Substitutions in an antibody Fv against a CRM domain protein

The target, a CRM domain-containing protein from Thermoprotei: MSSEKEFRRKLERRDVNRIMSTEKAVIRIGVKGLTEGLLNEIKRQLNARGVIKIRVLKSVREKITEEDLKEFLRKINARIISRRGYVYLVAKT

The starting Fv: VH: EVKLVESGGDLVKPGGSLKLSCAASGFTFSNYDMSWVRQTPDKRLEWVATITQRGKYTYYPDSVKGRFTISRDNAKNTLYLQMSSLKSEDTAMYYCARLLEFGTMTLDYWGQGTTVTVSS VL: DIELTQSPSSLTVTAGEKVTMSCKSSQSFDPGIYVGLQLTWYQQKPGQPPKLLIYWASNRASGVPDRFTGSGSGRDFTLTISSVQAEDLAVYYCQNNRQDTITFGAGTKLELK

The two are predicted to dock like this:
């Protein structure tokens, strides 16, 4: 995919802001928490899409901190590149 | 204005210990991951340690793992680096640095540095 | 781990000239969709700490003049100064990372004739 290299070079701040305000989350994190199955699904989605939105559901927000999510994503070479409340834009590095 | 001020650098003998401090001001310290980076006499930059915003996770390269401990006291807006079993190759200017809030492991503000010399 | 090779090691130029310097990554551990997102340039003037210049391969940090341009993709990145000023005399470092490992290039020293 030739556009993959273009996308890899540059993700403009206005693109991030648009995605965070308009698109629905691809992944929702609920009561099951930060499982290996979830990590594998996130990896699969990142491989397919390059960048995804992840929502931490209200029921687990006090249990799953941003630090925990960062450490979880680190295992698959992914990073949080934007946050709006408990919705995160996540990219493969 | 973001400000980071390191202190505690000194001359120590091999095998010795030293604790560095970094006083932070001008931003909400507890919102940011923090790192130590050192610059050796040949001017190369080497990452030393990273700690997450509330201190729950820490990361080190193999060269210092087990010898250095990064910590923070968010009530005092202070970052620390405890160094032990010091070696001559640990001789460097040690910088305290703030990670950009999102995504890149980018060090957006650096302190002035504090010098550690390990010599017999 | 990623190794970053910067070239040339030093440059001597005349004020007003265009300068280009290179940072090459030894490998991409993933398809590299976001390798550029982790590529950062720092400027270090004599006697000063490093200062953030470019992040996400091409985004200028606050206060960085328009003459500084970061570009590149895949494993190959460049920093360009369109018209060098006396104040640009510095060592320029690139940085990349994988997981929690931060890697710096060895630097390119910029000097004026």
């Amino acid at each position: 995919m030739s556009s993959e290299k273009e996308f890899r070079r540059k993700l403009e701040r206005r693109d991030v802001n648009r995605i965070m305000s308009t698109e629905k989350a691809v992944i929702r994190i609920g009561v099951k928490g930060l499982t290996e199955g979830l990590l594998n699904e996130i990896k699969r989605q990142l491989n397919a899409r390059g960048v995804i939105k992840i929502r931490v559901l209200k029921s687990v927000r006090e249990k799953i901190t941003e630090e925990d999510l960062k450490e979880f994503l680190r295992k698959i070479n992914a990073r949080i590149i934007s946050r709006r409340g408990y919705v995160y834009l996540v990219a493969k590095t | 204005e973001v400000k980071l001020v390191e202190s505690g650098g000194d001359l120590v003998k091999p095998g010795g210990s030293l604790k560095l401090s970094c006083a932070a001001s001008g931003f909400t310290f507890s919102n940011y991951d923090m790192s130590w980076v050192r610059q050796t006499p040949d001017k190369r930059l080497e990452w030393v340690a990273t700690i997450t915003q509330r201190g729950k996770y820490t990361y080190y390269p193999d060269s210092v793992k087990g010898r250095f401990t990064i910590s923070r006291d968010n009530a005092k807006n202070t970052l620390y680096l405890q160094m032990s079993s010091l070696k001559s190759e640990d001789t460097a200017m040690y910088y305290c640095a703030r990670l950009l809030e999102f995504g890149t492991m980018t060090l957006d503000y650096w302190g002035q540095g504090t010098t550690v010399t390990v010599s017999s | 781990d990623i190794e970053l090779t910067q070239s040339p090691s030093s440059l001597t130029v005349t004020a007003g000239e265009k300068v280009t310097m290179s940072c090459k990554s030894s490998q991409s551990f993933d398809p590299g969709i976001y390798v550029g997102l982790q590529l950062t340039w720092y400027q270090q003037k004599p006697g000063q700490p490093p200062k953030l210049l470019i992040y996400w391969a091409s985004n200028r940090a606050s206060g960085v003049p328009d003459r500084f341009t970061g570009s590149g993709s895949g494993r190959d990145f460049t920093l360009t100064i369109s018209s060098v000023q006396a104040e640009d005399l510095a060592v320029y470092y690139c940085q990349n990372n994988r997981q929690d490992t931060i890697t710096f290039g060895a630097g390119t020293k910029l000097e004026l004739k």

The site spans a charged helix (E67 to R74), a strand (R79 to R83), the C-terminus and residues near the N-terminus. H: and L: mark the binder's heavy and light chains, each numbered sequentially; unprefixed residues are the target's. Nothing here was measured in a lab: structures and outcomes alike are computed.

Mutant 1. Does combining D to A at position H:33 with Y to H at position L:34 enhance affinity over the starting design? Prediction: No, affinity is greatly diminished. H:D33 forms a salt bridge with K70 and L:Y34 rests against F7, G50 and V51, but the mutant cannot be placed reliably. Either substitution could be responsible.

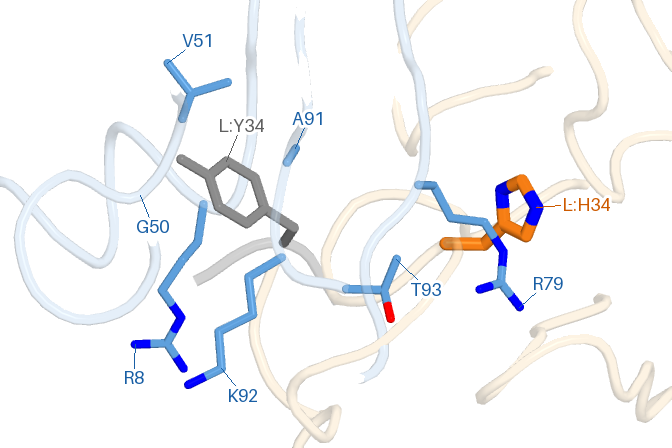
Y to H at position L:34, overlaid on the earlier pose near G50 and V51, with the old side chain gray, the new one orange and target residues blue. Only one of the repeated predictions is pictured each time, with dashes for its possible hydrogen bonds; the text follows the consensus of the predictions, so the two can differ.

Mutant 2. Suppose Q to S at position H:53 and N to H at position L:97 are introduced. What happens to binding? Prediction: Probably little change. The short serine gives up a hydrogen bond to K70, while histidine gains one to T93 and CDR-L1 reaches R8 and R9. These changes may offset each other, and the starting design remains the running best.

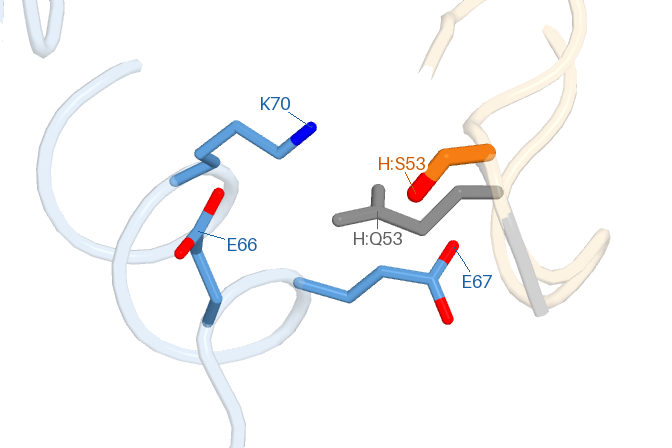
Q to S at position H:53, with E66, E67 and K70.

Mutant 3. True or false: Y to F at position H:57 with F to R at position H:102 loosens binding. Prediction: True, greatly, and no dependable pose emerges. Phenylalanine lacks the hydroxyl with which H:Y57 can bond to D68. Arginine replaces a ring lying along I80 to R83 and may be repelled by R83.

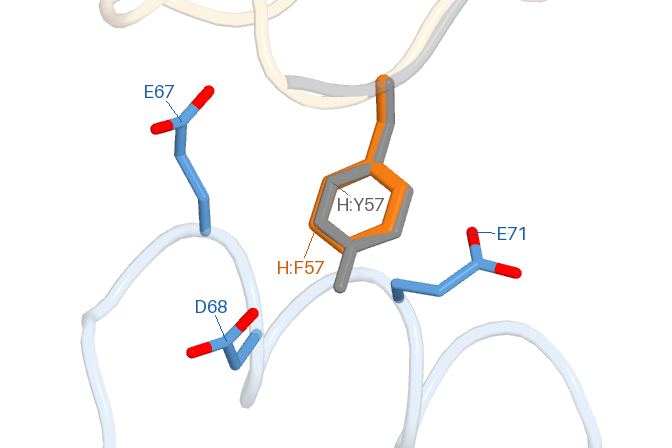
Y to F at position H:57, overlaid on the earlier pose with E67, D68 and E71.

Mutant 4. Is Y to K at position H:59 with G to D at position L:32 enhancing, neutral or detrimental? Prediction: Strongly detrimental, leaving the pose uncertain. H:Y59 hydrogen-bonds to E71 and lies against R74, where lysine would bring like charges together. L:G32 only grazes R8, though its flexibility may matter to the loop.

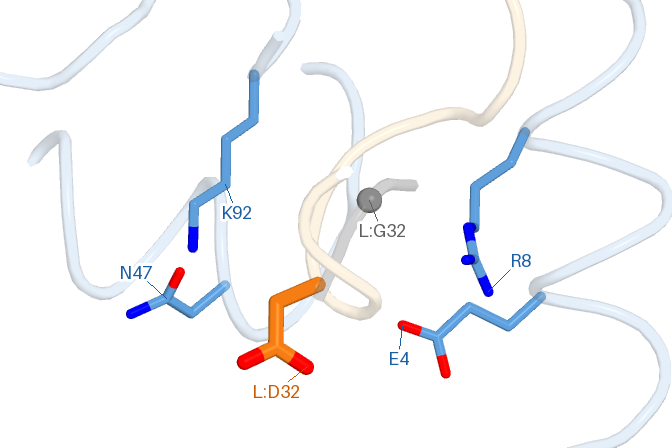
G to D at position L:32, overlaid on the earlier pose with R8, N47 and K92.

Mutant 5. Does T to N at position H:52 leave affinity intact? Prediction: No, it drops sharply. H:T52 both nestles against E67 and hydrogen-bonds to it, whereas the mutant has no convincing pose. Asparagine can also donate hydrogen bonds, so its shape probably fits poorly where CDR-H2 wraps around E67.

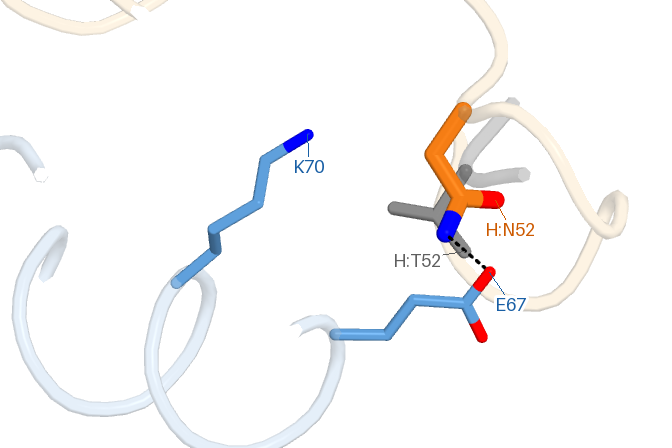
T to N at position H:52, with E67 and K70.

Mutant 6. Would T to N at position H:104 with N to H at position L:97 make binding worse or better? Prediction: Better. Threonine has no stable target contact, but H:N104 meets R79 and hydrogen-bonds to it, as an amide oxygen readily can. L:H97 trades a faint touch on R79 for packing against T93. CDR-L1 gains backbone bonds to R9, while H:G103 loses its bond to I80. Neither substitution is tested alone, and both enter the running best.

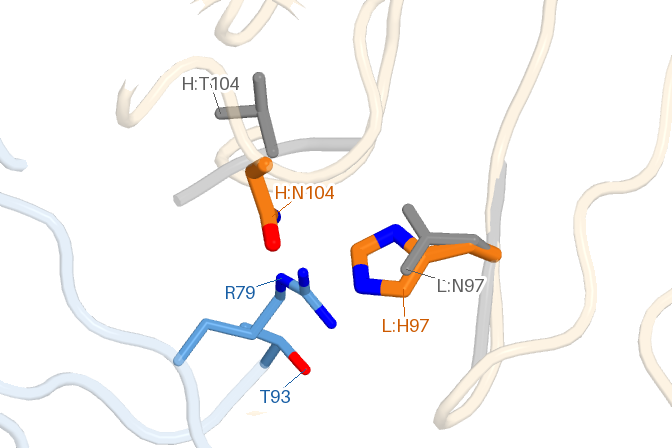
N to H at position L:97 and T to N at position H:104, with R79 and T93.

Mutant 7. Does Y to V at position H:57 with D to R at position L:30 enhance affinity over the running best? Prediction: No, affinity is much diminished, with no reliable pose. Valine is probably too small to cover E67, D68 and E71 as tyrosine does, and arginine reverses the charge that pairs L:D30 with K92.

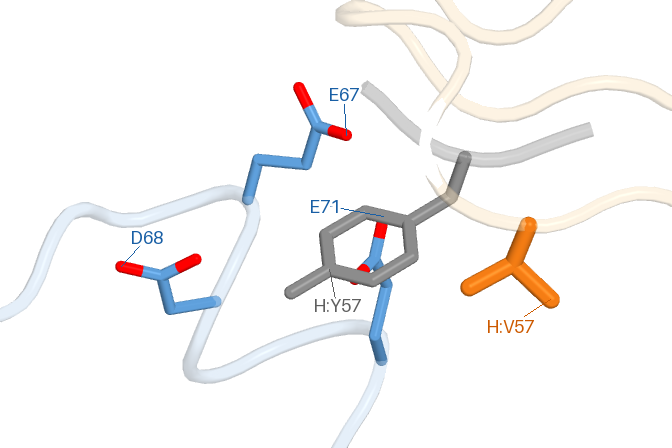
Y to V at position H:57, with E67, D68 and E71.

Mutant 8. Suppose K to T at position H:56 and Y to V at position L:34 are introduced. How does binding respond? Prediction: Probably little change. H:T56 exchanges a salt bridge with D68 for a further hydrogen bond to E67. L:V34 leaves tyrosine's partners R9, L11 and V51, but touches G50 and bonds backbone to backbone with K92. The new contacts seem to compensate; neither substitution is kept.

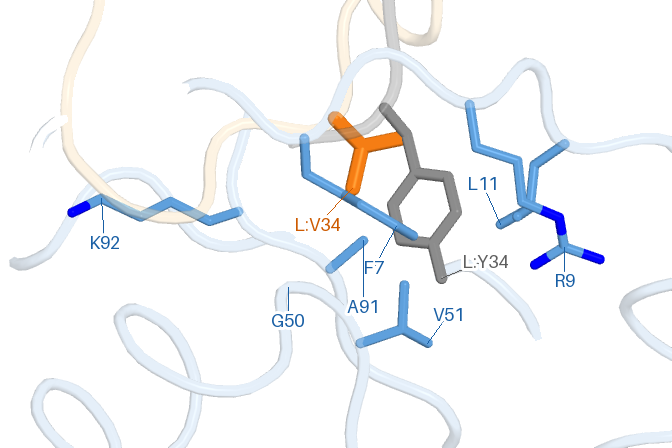
Y to V at position L:34, with R9, L11, G50, V51 and K92.

Mutant 9. True or false: with D to T at position H:33, the Fv binds less tightly than the running best. Prediction: True, far less tightly. Neutral threonine cannot reproduce the salt bridge with K70, and the pose becomes uncertain. Losing that charge could also account for mutant 1.

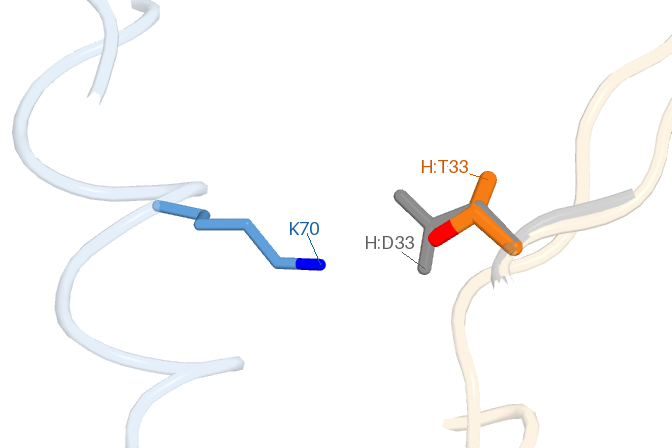
D to T at position H:33, overlaid on the earlier pose with K70.

Mutant 10. Classify I to K at position L:33: enhancing, neutral or detrimental? Prediction: Enhancing. Both residues make the same backbone bond with R9, while H:F102 and L:N59 gain hydrogen bonds to R13. The local contacts do not explain why lysine helps beside an arginine. It joins the running best.

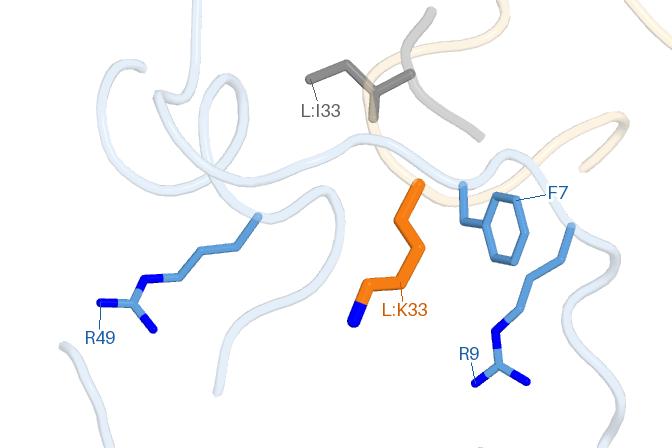
I to K at position L:33, with the old binder overlaid on the new pose near F7, R9 and R49.

Mutant 11. Does T to S at position H:52 with Q to D at position L:38 leave affinity intact? Prediction: No, it drops. Serine keeps the E67 contacts, but hydrogen bonds from H:Q53 to E66, H:K56 to E67 and H:F102 to R13 disappear. L:D38 loses a marginal contact with T93. Threonine's methyl may brace CDR-H2, although the new aspartate could equally be at fault.

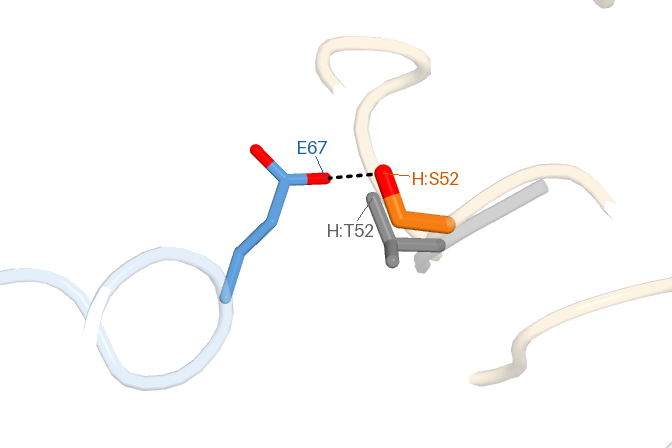
T to S at position H:52, with E67.

Mutant 12. Hypothetically, would D to F at position L:100 make binding worse or better? Prediction: Much worse. L:D100 forms a salt bridge with R74, and the mutant finds no trustworthy pose. A bulky, uncharged ring probably leaves this arginine short of an acidic partner.

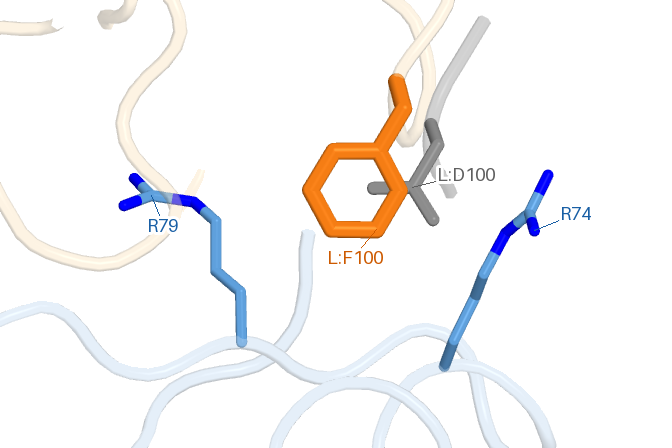
D to F at position L:100, with R74 and R79.

Mutant 13. Does F to N at position L:29 with W to F at position L:56 enhance affinity? Prediction: No, affinity is diminished. L:W56 spreads across L11, R13, V16 and I81, while L:F29 merely brushes T93. Neither replacement holds a steady contact, and the pose shifts. The smaller ring may fail to span tryptophan's patch, or L:N29 may unsettle CDR-L1, which loses contacts with R8.

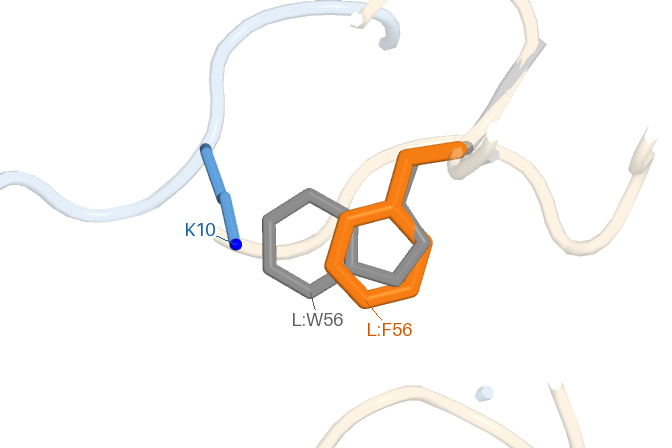
W to F at position L:56, with the old binder overlaid on the new pose near K10.

Mutant 14. Suppose Y to W at position H:57 and L to T at position L:37 are introduced. What happens to binding? Prediction: It probably weakens greatly, with no clear pose. Tryptophan is bulkier than tyrosine and offers D68 no hydroxyl, while threonine may be too short to replace leucine against L11.

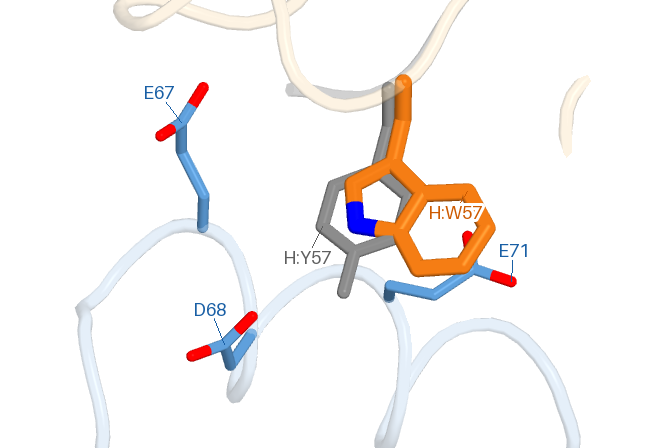
Y to W at position H:57, overlaid on the earlier pose with E67, D68 and E71.

Mutant 15. True or false: M to D at position H:105 with P to N at position L:31 loosens binding. Prediction: False; it binds more tightly. Methionine only leans on R79, whereas H:D105 forms salt bridges with R74 and R79, and L:D100 releases R74. L:N31 lies against K92 as proline does. Charge pairing is a plausible cause, though the substitutions are not tested separately. Both are kept.

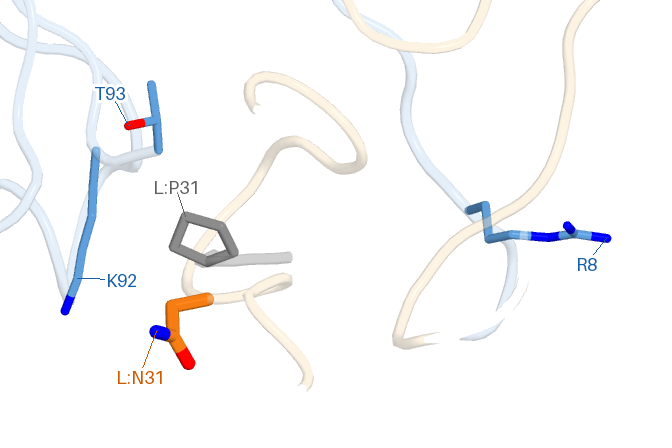
P to N at position L:31, with R8, K92 and T93.

Mutant 15 is the overall best, predicted to bind far better than the start. It carries H:N104, H:D105, L:N31, L:K33 and L:H97.

Its sequence: VH: EVKLVESGGDLVKPGGSLKLSCAASGFTFSNYDMSWVRQTPDKRLEWVATITQRGKYTYYPDSVKGRFTISRDNAKNTLYLQMSSLKSEDTAMYYCARLLEFGNDTLDYWGQGTTVTVSS VL: DIELTQSPSSLTVTAGEKVTMSCKSSQSFDNGKYVGLQLTWYQQKPGQPPKLLIYWASNRASGVPDRFTGSGSGRDFTLTISSVQAEDLAVYYCQNHRQDTITFGAGTKLELK

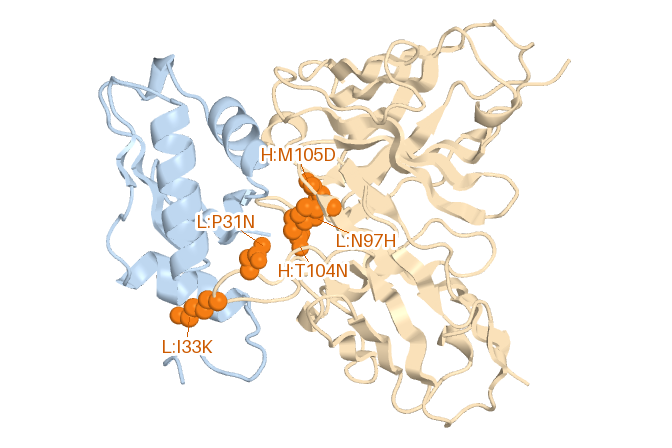
The final complex, with the target pale blue, the binder pale orange and side chains that differ from the start as orange spheres.

The predictions favor acidic partners for K70, R74 and R79: aspartate at H:33 for the lysine, and at H:105 for the arginines, apparently taking over R74 from L:D100. Facing E67, D68 and E71, they favor hydroxyl-bearing side chains, with threonine at H:52 and tyrosines at H:57 and H:59. Broad aromatic rings suit the area around I81, with phenylalanine at H:102 and tryptophan at L:56. Lysine is favored over isoleucine at L:33, and polar H:N104 and L:H97 help as a pair.

The clearest things to avoid are neutralizing H:33, putting asparagine at H:52, and putting phenylalanine at L:100 while its aspartate pairs with R74. Replacing the aromatics at H:57, H:59, H:102 or L:56 also looks unfavorable, although that evidence, like the case for H:D105, comes only from paired substitutions.